# Mutating an antibody Fv against an Endozoicomonas DUF1971 protein

The starting design was an antibody Fv lying across a strand and adjoining loop of a DUF1971 domain-containing protein from Endozoicomonas. All structures and outcomes here are model predictions, untested by experiment.

Target: MNTLPEHVSAYKKTKLFTSECCPAAFIKEHSTAEGVWGVLHITKGGLVFCDDETGEDTSLTEGEQAVIAPAMRHHLKLEGYAEFFVEFYR

Starting design: VH: QVQLVQSGAEVKKPGASVKVSCKASGYTFTDYSINWVRQATGQGLEWMGGMDPSNGGAGYAQKFQGRVTMTTNTAISTAYMELSSLRSEDTAVYYCVRENKPIGDIYGGGGFDPWGQGTLVTVSS VL: QSVLTQPPSASGTPGQRVTISCSGSSSNIRGNDVSWYQQLPGTAPKLLIYSNNKRPSGVPDRFSGSKSGTSASLAIGGLQSEDEADYYCAAEDLSRDLDTVFGGGTRLTVL

Folding the sequences together gives this model.
């Protein structure tokens, strides 16, 4: 699991998404731009965060989070109900 | 009333830099994001970037990455956008805008409201 | 090229209902809220619709917004001569790390 550098600052958050109403980009492999970090926040239920570079999958539940490093390829597996949002840092 | 008031028009030569100011009033400056949008004469709107005044965090459109810097002076509720290495195609009206959603709110989009009056930057030789 | 696609022009006569379309993708309009802006000649844009279909205070109820799939629509009922303006849609785009993307604008002429 990646950790957020101390020198970056949050500048934007997505709206709250649900596993039933979210952009398809979350379930397909994608990445952030160079220099852009993300933090995935699970606010209800659970999902699986999939690191497409290592093949490592991490189950996340309410109150847990995952750090998305710049240009890191990743996707979500939405196998049950979940609520989540992403916070962007630079 | 919530208001954004920008600095006056600028004329610059290619290769120079410009810094536009945007003074906010009528709300708590650090509670809302400030964004910058430009519009070349007779053209559409182009988002340049946005920032969180509470911590100085900023994100820029890829097209401007490396040429734009967005800063604030929270003591005087003022935001700044600096664009360097100016070209003739940077001739545009530059707007500051408030994202009308408190920072940290994940339950709705608010759009951009209000807009500053705009600052014409003309880049000519 | 704008990321969101709008017709470049629209027209109507006073009293008519006019719609302006905004076409996007799964990375913007489908998952994120749409806003609409009115720009009268020589002025800054003004927020007309936010959160897909909500009007800020002071915007008449003859302006309405809607969204379906990857497309959004602005409807203007009871068209008036003062509605002659440029109209822009906007949304955040997740594939651009939540950059705001605009439509190319629609120039509405009231005949």
């Amino acid at each position: 699991m990646n950790t957020l550098p101390e020198h970056v600052s949050a500048y934007k958050k997505t709206k709250l998404f649900t596993s039933e109403c979210c952009p398809a980009a979350f379930i397909k492999e994608h990445s952030t731009a160079e220099g852009v970090w993300g933090v995935l926040h699970i606010t209800k239920g659970g999902l699986v965060f999939c690191d497409d570079e290592t093949g490592e999958d991490t189950s996340l539940t309410e109150g847990e989070q995952a750090v998305i490093a710049p240009a890191m390829r990743h996707h979500l597996k939405l196998e049950g109900y979940a609520e989540f949002f992403v916070e962007f840092y630079r | 009333q919530v208001q954004l008031v920008q600095s006056g028009a600028e004329v610059k030569k290619p290769g120079a830099s410009v810094k536009v100011s945007c003074k906010a009033s009528g709300y708590t400056f650090t509670d809302y994001s400030i964004n910058w949008v430009r519009q070349a004469t007779g053209q559409g709107l182009e988002w340049m970037g946005g920032m969180d005044p509470s911590n100085g965090g900023a994100g820029y459109a890829q097209k401007f990455q490396g040429r734009v810097t967005m800063t604030t002076n929270t003591a005087i509720s003022t935001a700044y956008m600096e664009l360097s290495s100016l070209r003739s195609e940077d001739t545009a009206v530059y707007y500051c805008v408030r994202e009308n959603k408190p920072i940290g709110d994940i339950y709705g989009g608010g759009g951009f409201d209000p807009w500053g009056q705009g600052t014409l930057v003309t880049v000519s030789s | 090229q704008s990321v969101l696609t709008q017709p470049p022009s629209a027209s109507g006569t006073p009293g008519q209902r006019v719609t302006i379309s905004c076409s996007g993708s799964s990375s913007n309009i489908r998952g994120n809220d749409v806003s609409w802006y009115q720009q009268l000649p020589g002025t800054a844009p003004k927020l007309l619709i936010y959160s897909n279909n909500k009007r800020p205070s002071g915007v008449p109820d003859r302006f309405s917004g809607s969204k379906s799939g990857t497309s959004a629509s602005l409807a203007i009922g009871g068209l008036q001569s003062e509605d002659e303006a440029d109209y822009y849609c906007a949304a955040e785009d997740l594939s651009r790390d939540l950059d705001t993307v605009f439509g190319g604008g629609t120039r509405l002429t009231v005949l």

Numbering is sequential along each chain; binder residues carry VH or VL, and unprefixed residues belong to the target.

VH I106 packed against K13, L16 and F85, with VH Y107 also on L16, while VH N55 hydrogen-bonded to the A10 backbone. VL E92 and VL D33 formed salt bridges with K12 and K15, respectively. In CDR-L3, VL L94 lay against P23 and F26, and VL D97 and VL L98 both reached F88. Each round mutated the parent, the best design up to that point.

## Round 1: VH G57R

With VH G57R, predicted binding weakened. The CDR-H2 glycine had grazed S9, A10 and Y11, and the variant could not be placed confidently. Arginine may be too bulky there, or the loop may need glycine's flexibility.

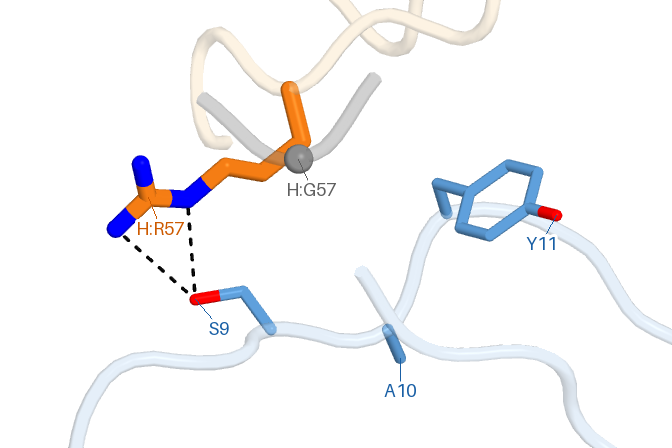
VH G57R beside S9, A10 and Y11, with the old side chain gray, the new one orange and target residues blue. These views use one predicted model apiece and draw its polar contacts as dashes; the text goes by what most predictions agree on, which may be fewer bonds.

## Round 2: VL T100W

The VL T100W variant showed essentially unchanged predicted binding and was not kept. Threonine and tryptophan alike only brushed K12, so the large ring apparently found nothing to pack against.

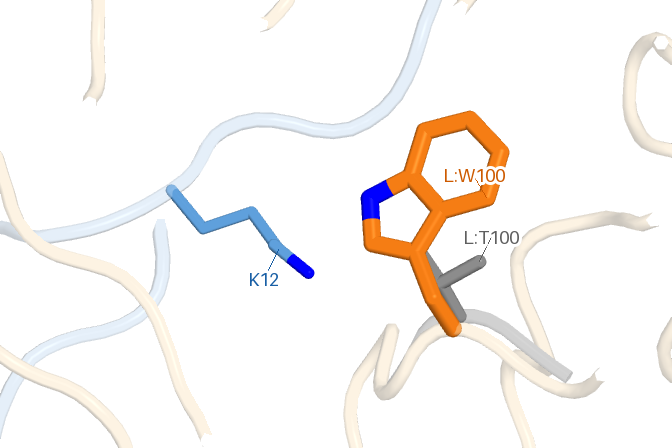
VL T100W with K12.

## Round 3: VH I106L and VL E92D

Computationally, the binder carrying VH I106L and VL E92D bound more favorably than the parent, and replaced it. Leucine kept the backbone hydrogen bond to L16 and the packing on L16 and F85, but lost K13. The shorter aspartate kept the K12 salt bridge without packing on it, and VL T100 gained a hydrogen bond to K12. That lysine may have been better held, though neither mutation can be credited alone.

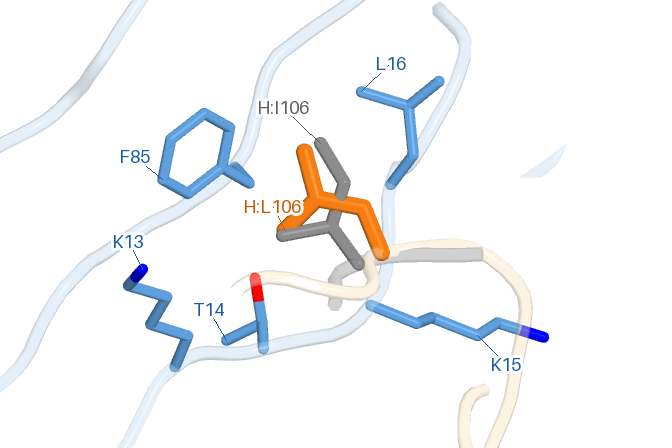
VH I106L with K13, L16 and F85.

## Round 4: VH G57E and VL L94I

Predicted affinity for the VH G57E and VL L94I variant fell sharply, and no reliable pose emerged. Glutamate put a charged side chain near S9–Y11, while isoleucine reshaped the residue packing on P23 and F26. Their effects could not be separated here.

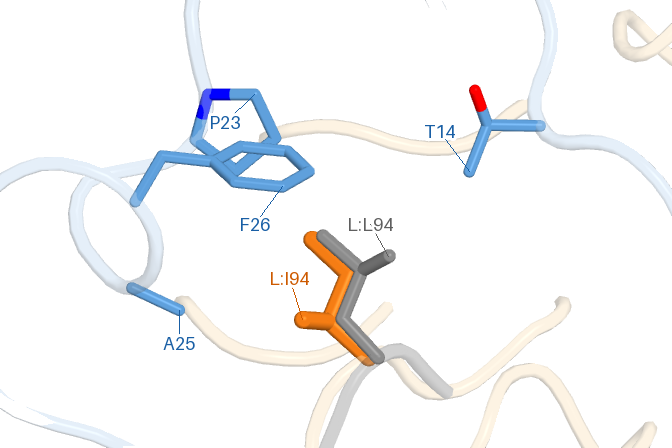
VL L94I near P23 and F26, with the variant superposed on the parent's pose.

## Round 5: VH G57R and VH L106D

Combining VH G57R with VH L106D was strongly unfavorable for predicted binding. The pose was uncertain, but the arginine had already hurt alone, and aspartate would suit the hydrophobic surface of L16 and F85 poorly.

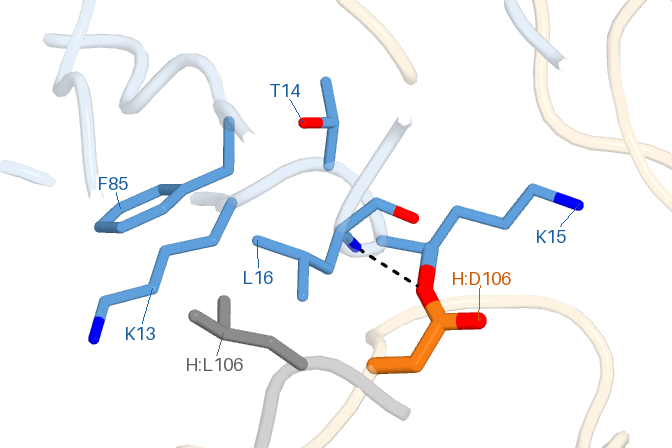
VH L106D with K13, L16 and F85.

## Round 6: VH G57R and VL T100I

With VH G57R and VL T100I, modelled binding weakened greatly, leaving no dependable pose. Beyond the arginine's likely cost, isoleucine lacked the hydroxyl with which VL T100 could hydrogen-bond to K12.

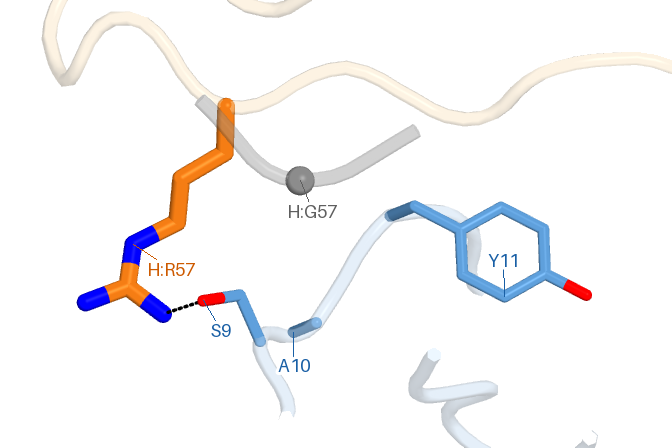
VH G57R with S9, A10 and Y11.

## Round 7: VL D92R and VL L94R

The VL D92R and VL L94R variant showed much poorer predicted binding, with no settled pose. One arginine replaced the acidic partner of K12, inviting repulsion; the other brought charge to the nonpolar P23 and F26.

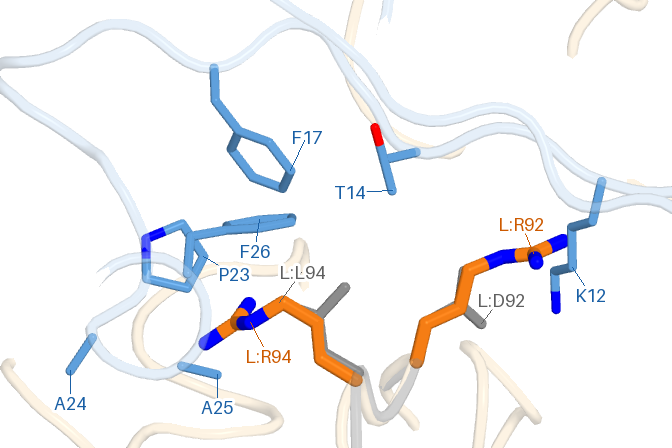
VL D92R and VL L94R near K12, P23 and F26, superposed on the parent's pose.

## Round 8: VH D52V and VL D92R

Computationally, the binder carrying VH D52V and VL D92R bound far less favorably than the parent. VH D52 had only skimmed A10 and Y11, so charge reversal beside K12 seemed the likelier cause, though no trustworthy pose confirmed it.

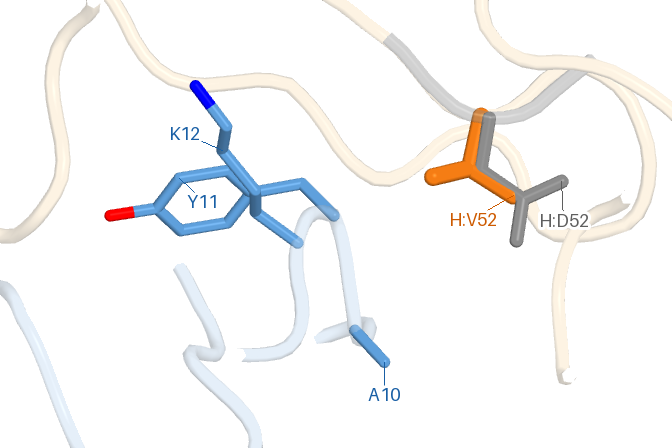
VH D52V near A10, Y11 and K12, superposed on the parent's pose.

## Round 9: VH L106S and VH G108E

Predicted affinity for the VH L106S and VH G108E variant dropped steeply, and its placement was unclear. Small, polar serine would cover little of L16 and F85. VH G108 had grazed K15, but any attraction between glutamate and that lysine was evidently insufficient.

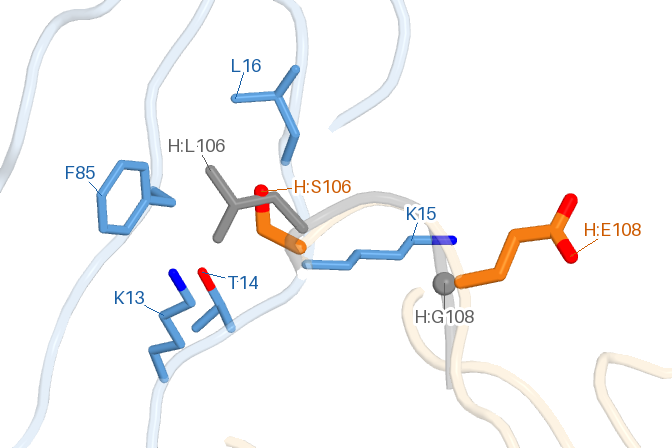
VH L106S and VH G108E with K15, L16 and F85.

## Round 10: VH L106D and VL L98G

VH L106D with VL L98G was highly unfavorable for computed binding and gave no convincing pose. Aspartate again replaced the leucine on L16 and F85, while glycine removed a side chain that had packed on K12, K13, T14 and F88. Either could have been responsible.

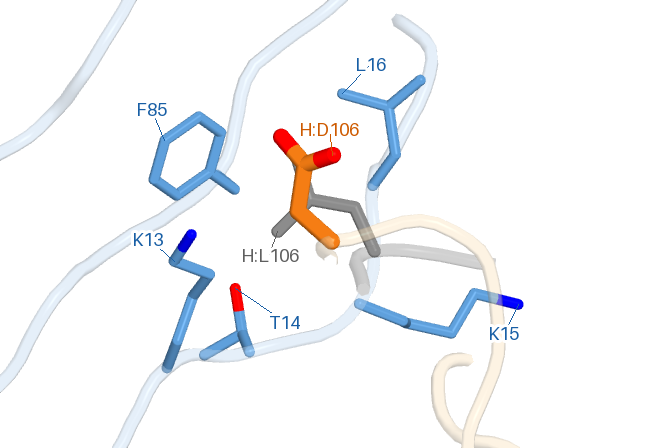
VH L106D with L16 and F85.

## Round 11: VH L106I and VL D97N

With VH L106I and VL D97N, predicted binding weakened and the pose became uncertain. The first undid part of round 3. VL D97 had packed on T32, V36 and F88 and hydrogen-bonded to the A33 backbone, a bond that neutral asparagine might make less well.

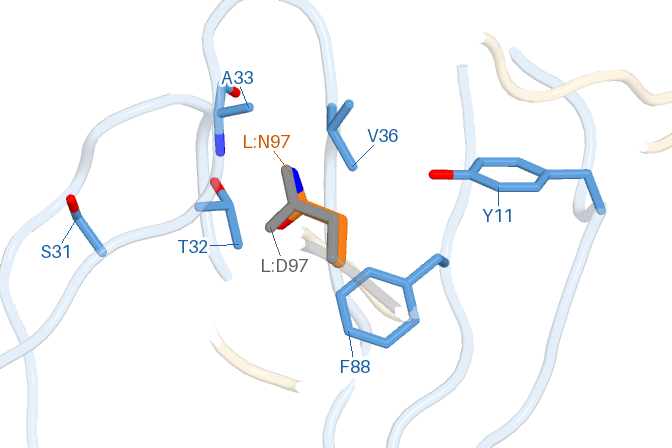
VL D97N with T32, A33, V36 and F88.

## Round 12: VH A58F and VL D33N

The VH A58F and VL D33N variant showed far poorer modelled binding and no reliable placement. Asparagine removed the charge behind the K15 salt bridge, and phenylalanine may have crowded Y11 and R90, which alanine had only brushed.

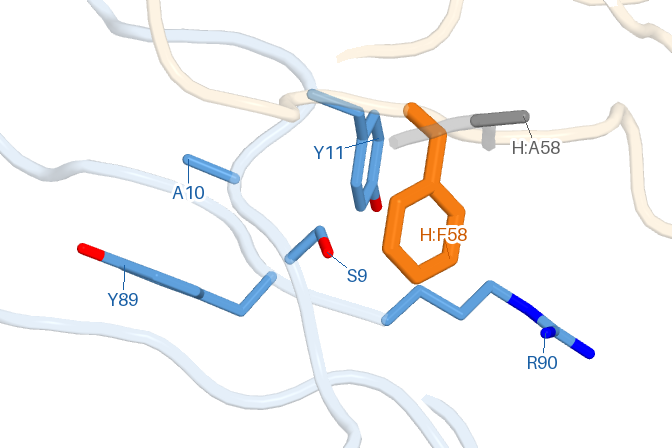
VH A58F near Y11 and R90, superposed on the parent's pose.

## Round 13: VL D92W and VL L98T

Computationally, the binder carrying VL D92W and VL L98T bound less favorably than the parent, without a clear pose. Tryptophan could not form the K12 salt bridge, and threonine put a shorter, polar side chain by T14 and F88. Their shares of the loss were unresolved.

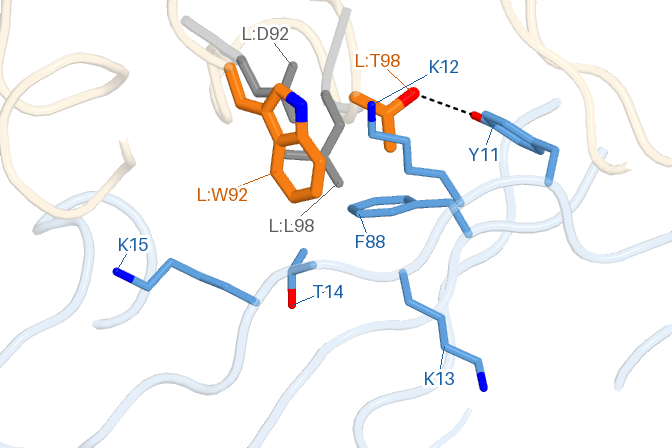
VL D92W and VL L98T with K12, T14 and F88.

## Round 14: VH G104Y and VL S26G

Predicted affinity for the VH G104Y and VL S26G variant rose, making it the parent. Tyrosine only grazed K13, as glycine had. In CDR-L1, the new glycine extended a light contact with P23 to the helical A24 and A25, and VL L94 gained packing on F88. Losing the serine side chain may have let the loop settle closer, but neither mutation was tested alone.

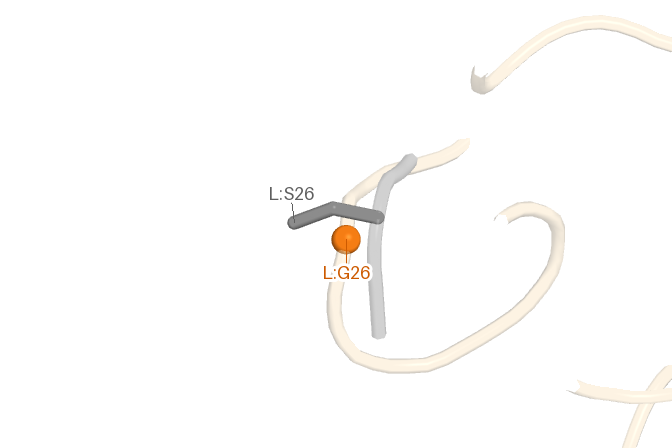
VL S26G, with no target residue close enough to be drawn.

## Round 15: VH K101W and VL S95N

VH K101W with VL S95N was very unfavorable for predicted binding, and the pose was unresolved. VH K101 had made no persistent target contact and VL S95 had only brushed H30, so the contacts did not explain the loss.

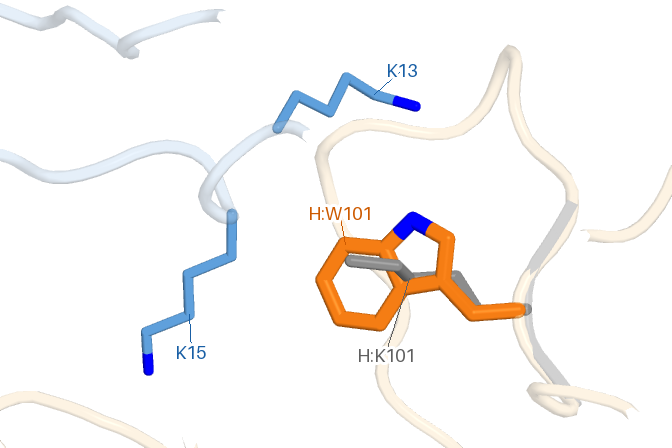
VH K101W with K13 and K15.

## Round 16: VL S95V and VL L98I

With VL S95V and VL L98I, predicted binding weakened. Valine lost the faint contact with H30. Isoleucine kept the backbone hydrogen bond to K12 and most of the packing but lost K13, and VL L94 came off F88. The β-branched residues may have shifted CDR-L3.

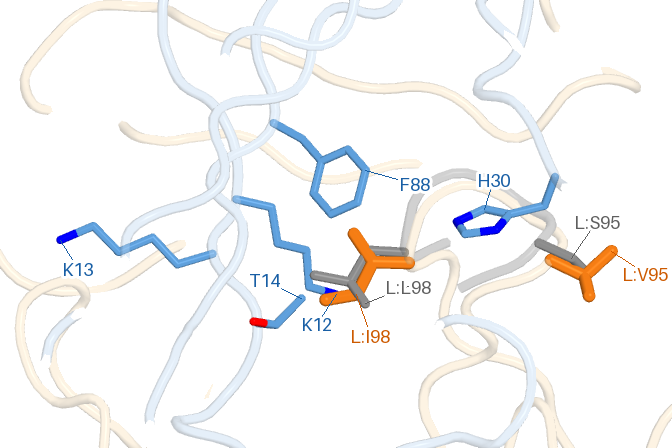
VL S95V and VL L98I with K12, K13, H30 and F88.

## Round 17: VL L94I

The VL L94I variant showed better predicted binding and became the parent. Isoleucine stayed on P23 and F26 but exchanged F88 for F17, suggesting that its branching fitted this aromatic patch better. That made VH G57E the likelier culprit in round 4, although the parent had since changed.

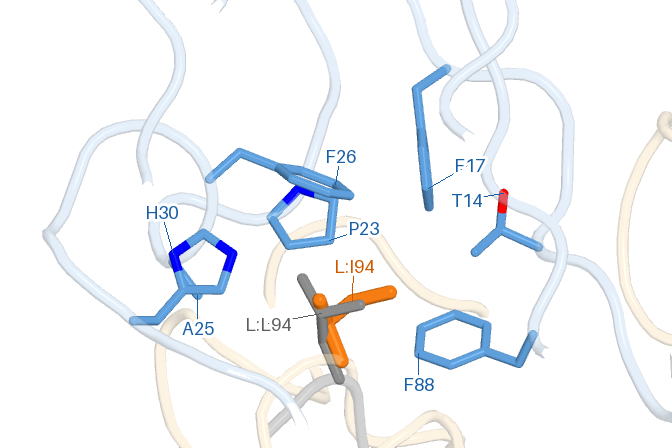
VL L94I with F17, P23, F26 and F88.

## Round 18: VH Y104G and VL L98G

Computationally, the binder carrying VH Y104G and VL L98G bound more favorably than the parent and was kept. The restored VH G104 still just grazed K13. VL G98 gave up all the leucine's packing but retained the backbone hydrogen bond to K12. Elsewhere, VL N32 gained packing on F17 and VL T100 lost its hydrogen bond to K12.

The contacts did not fully explain the gain, though a more flexible CDR-L3 may have seated differently. In hindsight, VH L106D looked the more probable problem in round 10.

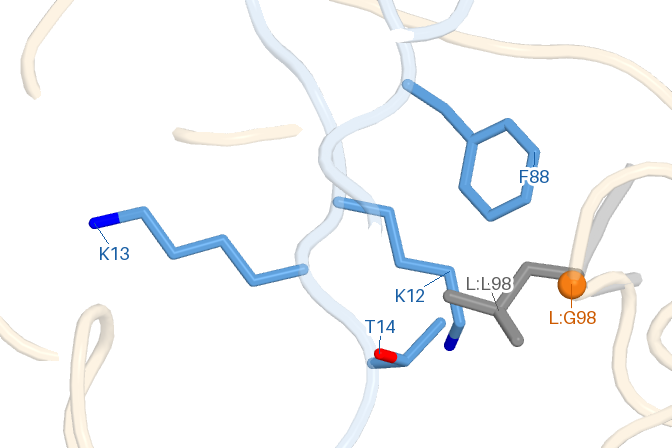
VL L98G with K12, K13, T14 and F88.

## The final design

The last variant was the best overall, with a confidently modelled interface and far better predicted binding than the start. It carried VH I106L and VL S26G, E92D, L94I and L98G.

Final design: VH: QVQLVQSGAEVKKPGASVKVSCKASGYTFTDYSINWVRQATGQGLEWMGGMDPSNGGAGYAQKFQGRVTMTTNTAISTAYMELSSLRSEDTAVYYCVRENKPIGDLYGGGGFDPWGQGTLVTVSS VL: QSVLTQPPSASGTPGQRVTISCSGSGSNIRGNDVSWYQQLPGTAPKLLIYSNNKRPSGVPDRFSGSKSGTSASLAIGGLQSEDEADYYCAADDISRDGDTVFGGGTRLTVL

In its model, VL G26 hydrogen-bonded backbone to backbone with A24 and A25, and VH L106 packed on K13 as well as L16 and F85. VH E99 joined VL D92 in salt-bridging K12, and the framework residue VH Q65 hydrogen-bonded to R90.

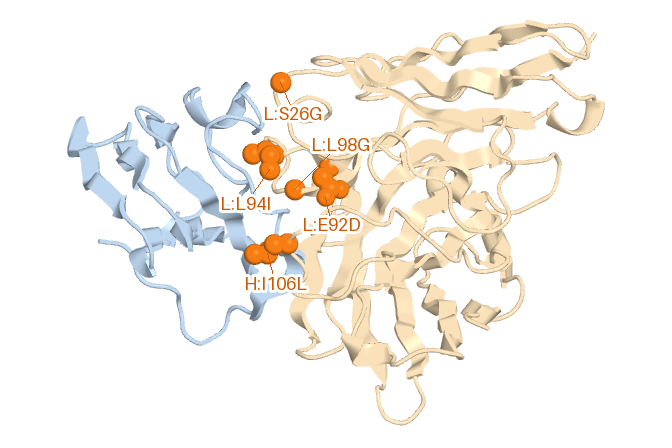
The final complex, with the target pale blue, the binder pale orange and side chains that differ from the start as orange spheres.

## What this target wants

The predictions favored acidic partners for the target's lysines: VL D92 and VH E99 for K12, and VL D33 for K15. They favored aliphatic side chains on its hydrophobic patches, with VH L106 on L16 and F85, supported by VH Y107 on L16, and VL I94 on F17, P23 and F26.

Backbone hydrogen bonds completed the interface, with VH N55 reaching A10 and VL D97 reaching A33. Glycine served at VL 26 and VL 98, where the binder's own main chain made the contact.

The predictions argued against replacing VH G57 with a charged residue, removing or reversing the charge at VL 92 or VL 33, placing polar residues at VH 106, and putting arginine at VL 94. Most of these warnings came from paired mutations, so they are less certain than the isolated results for VH G57R and VL L94I.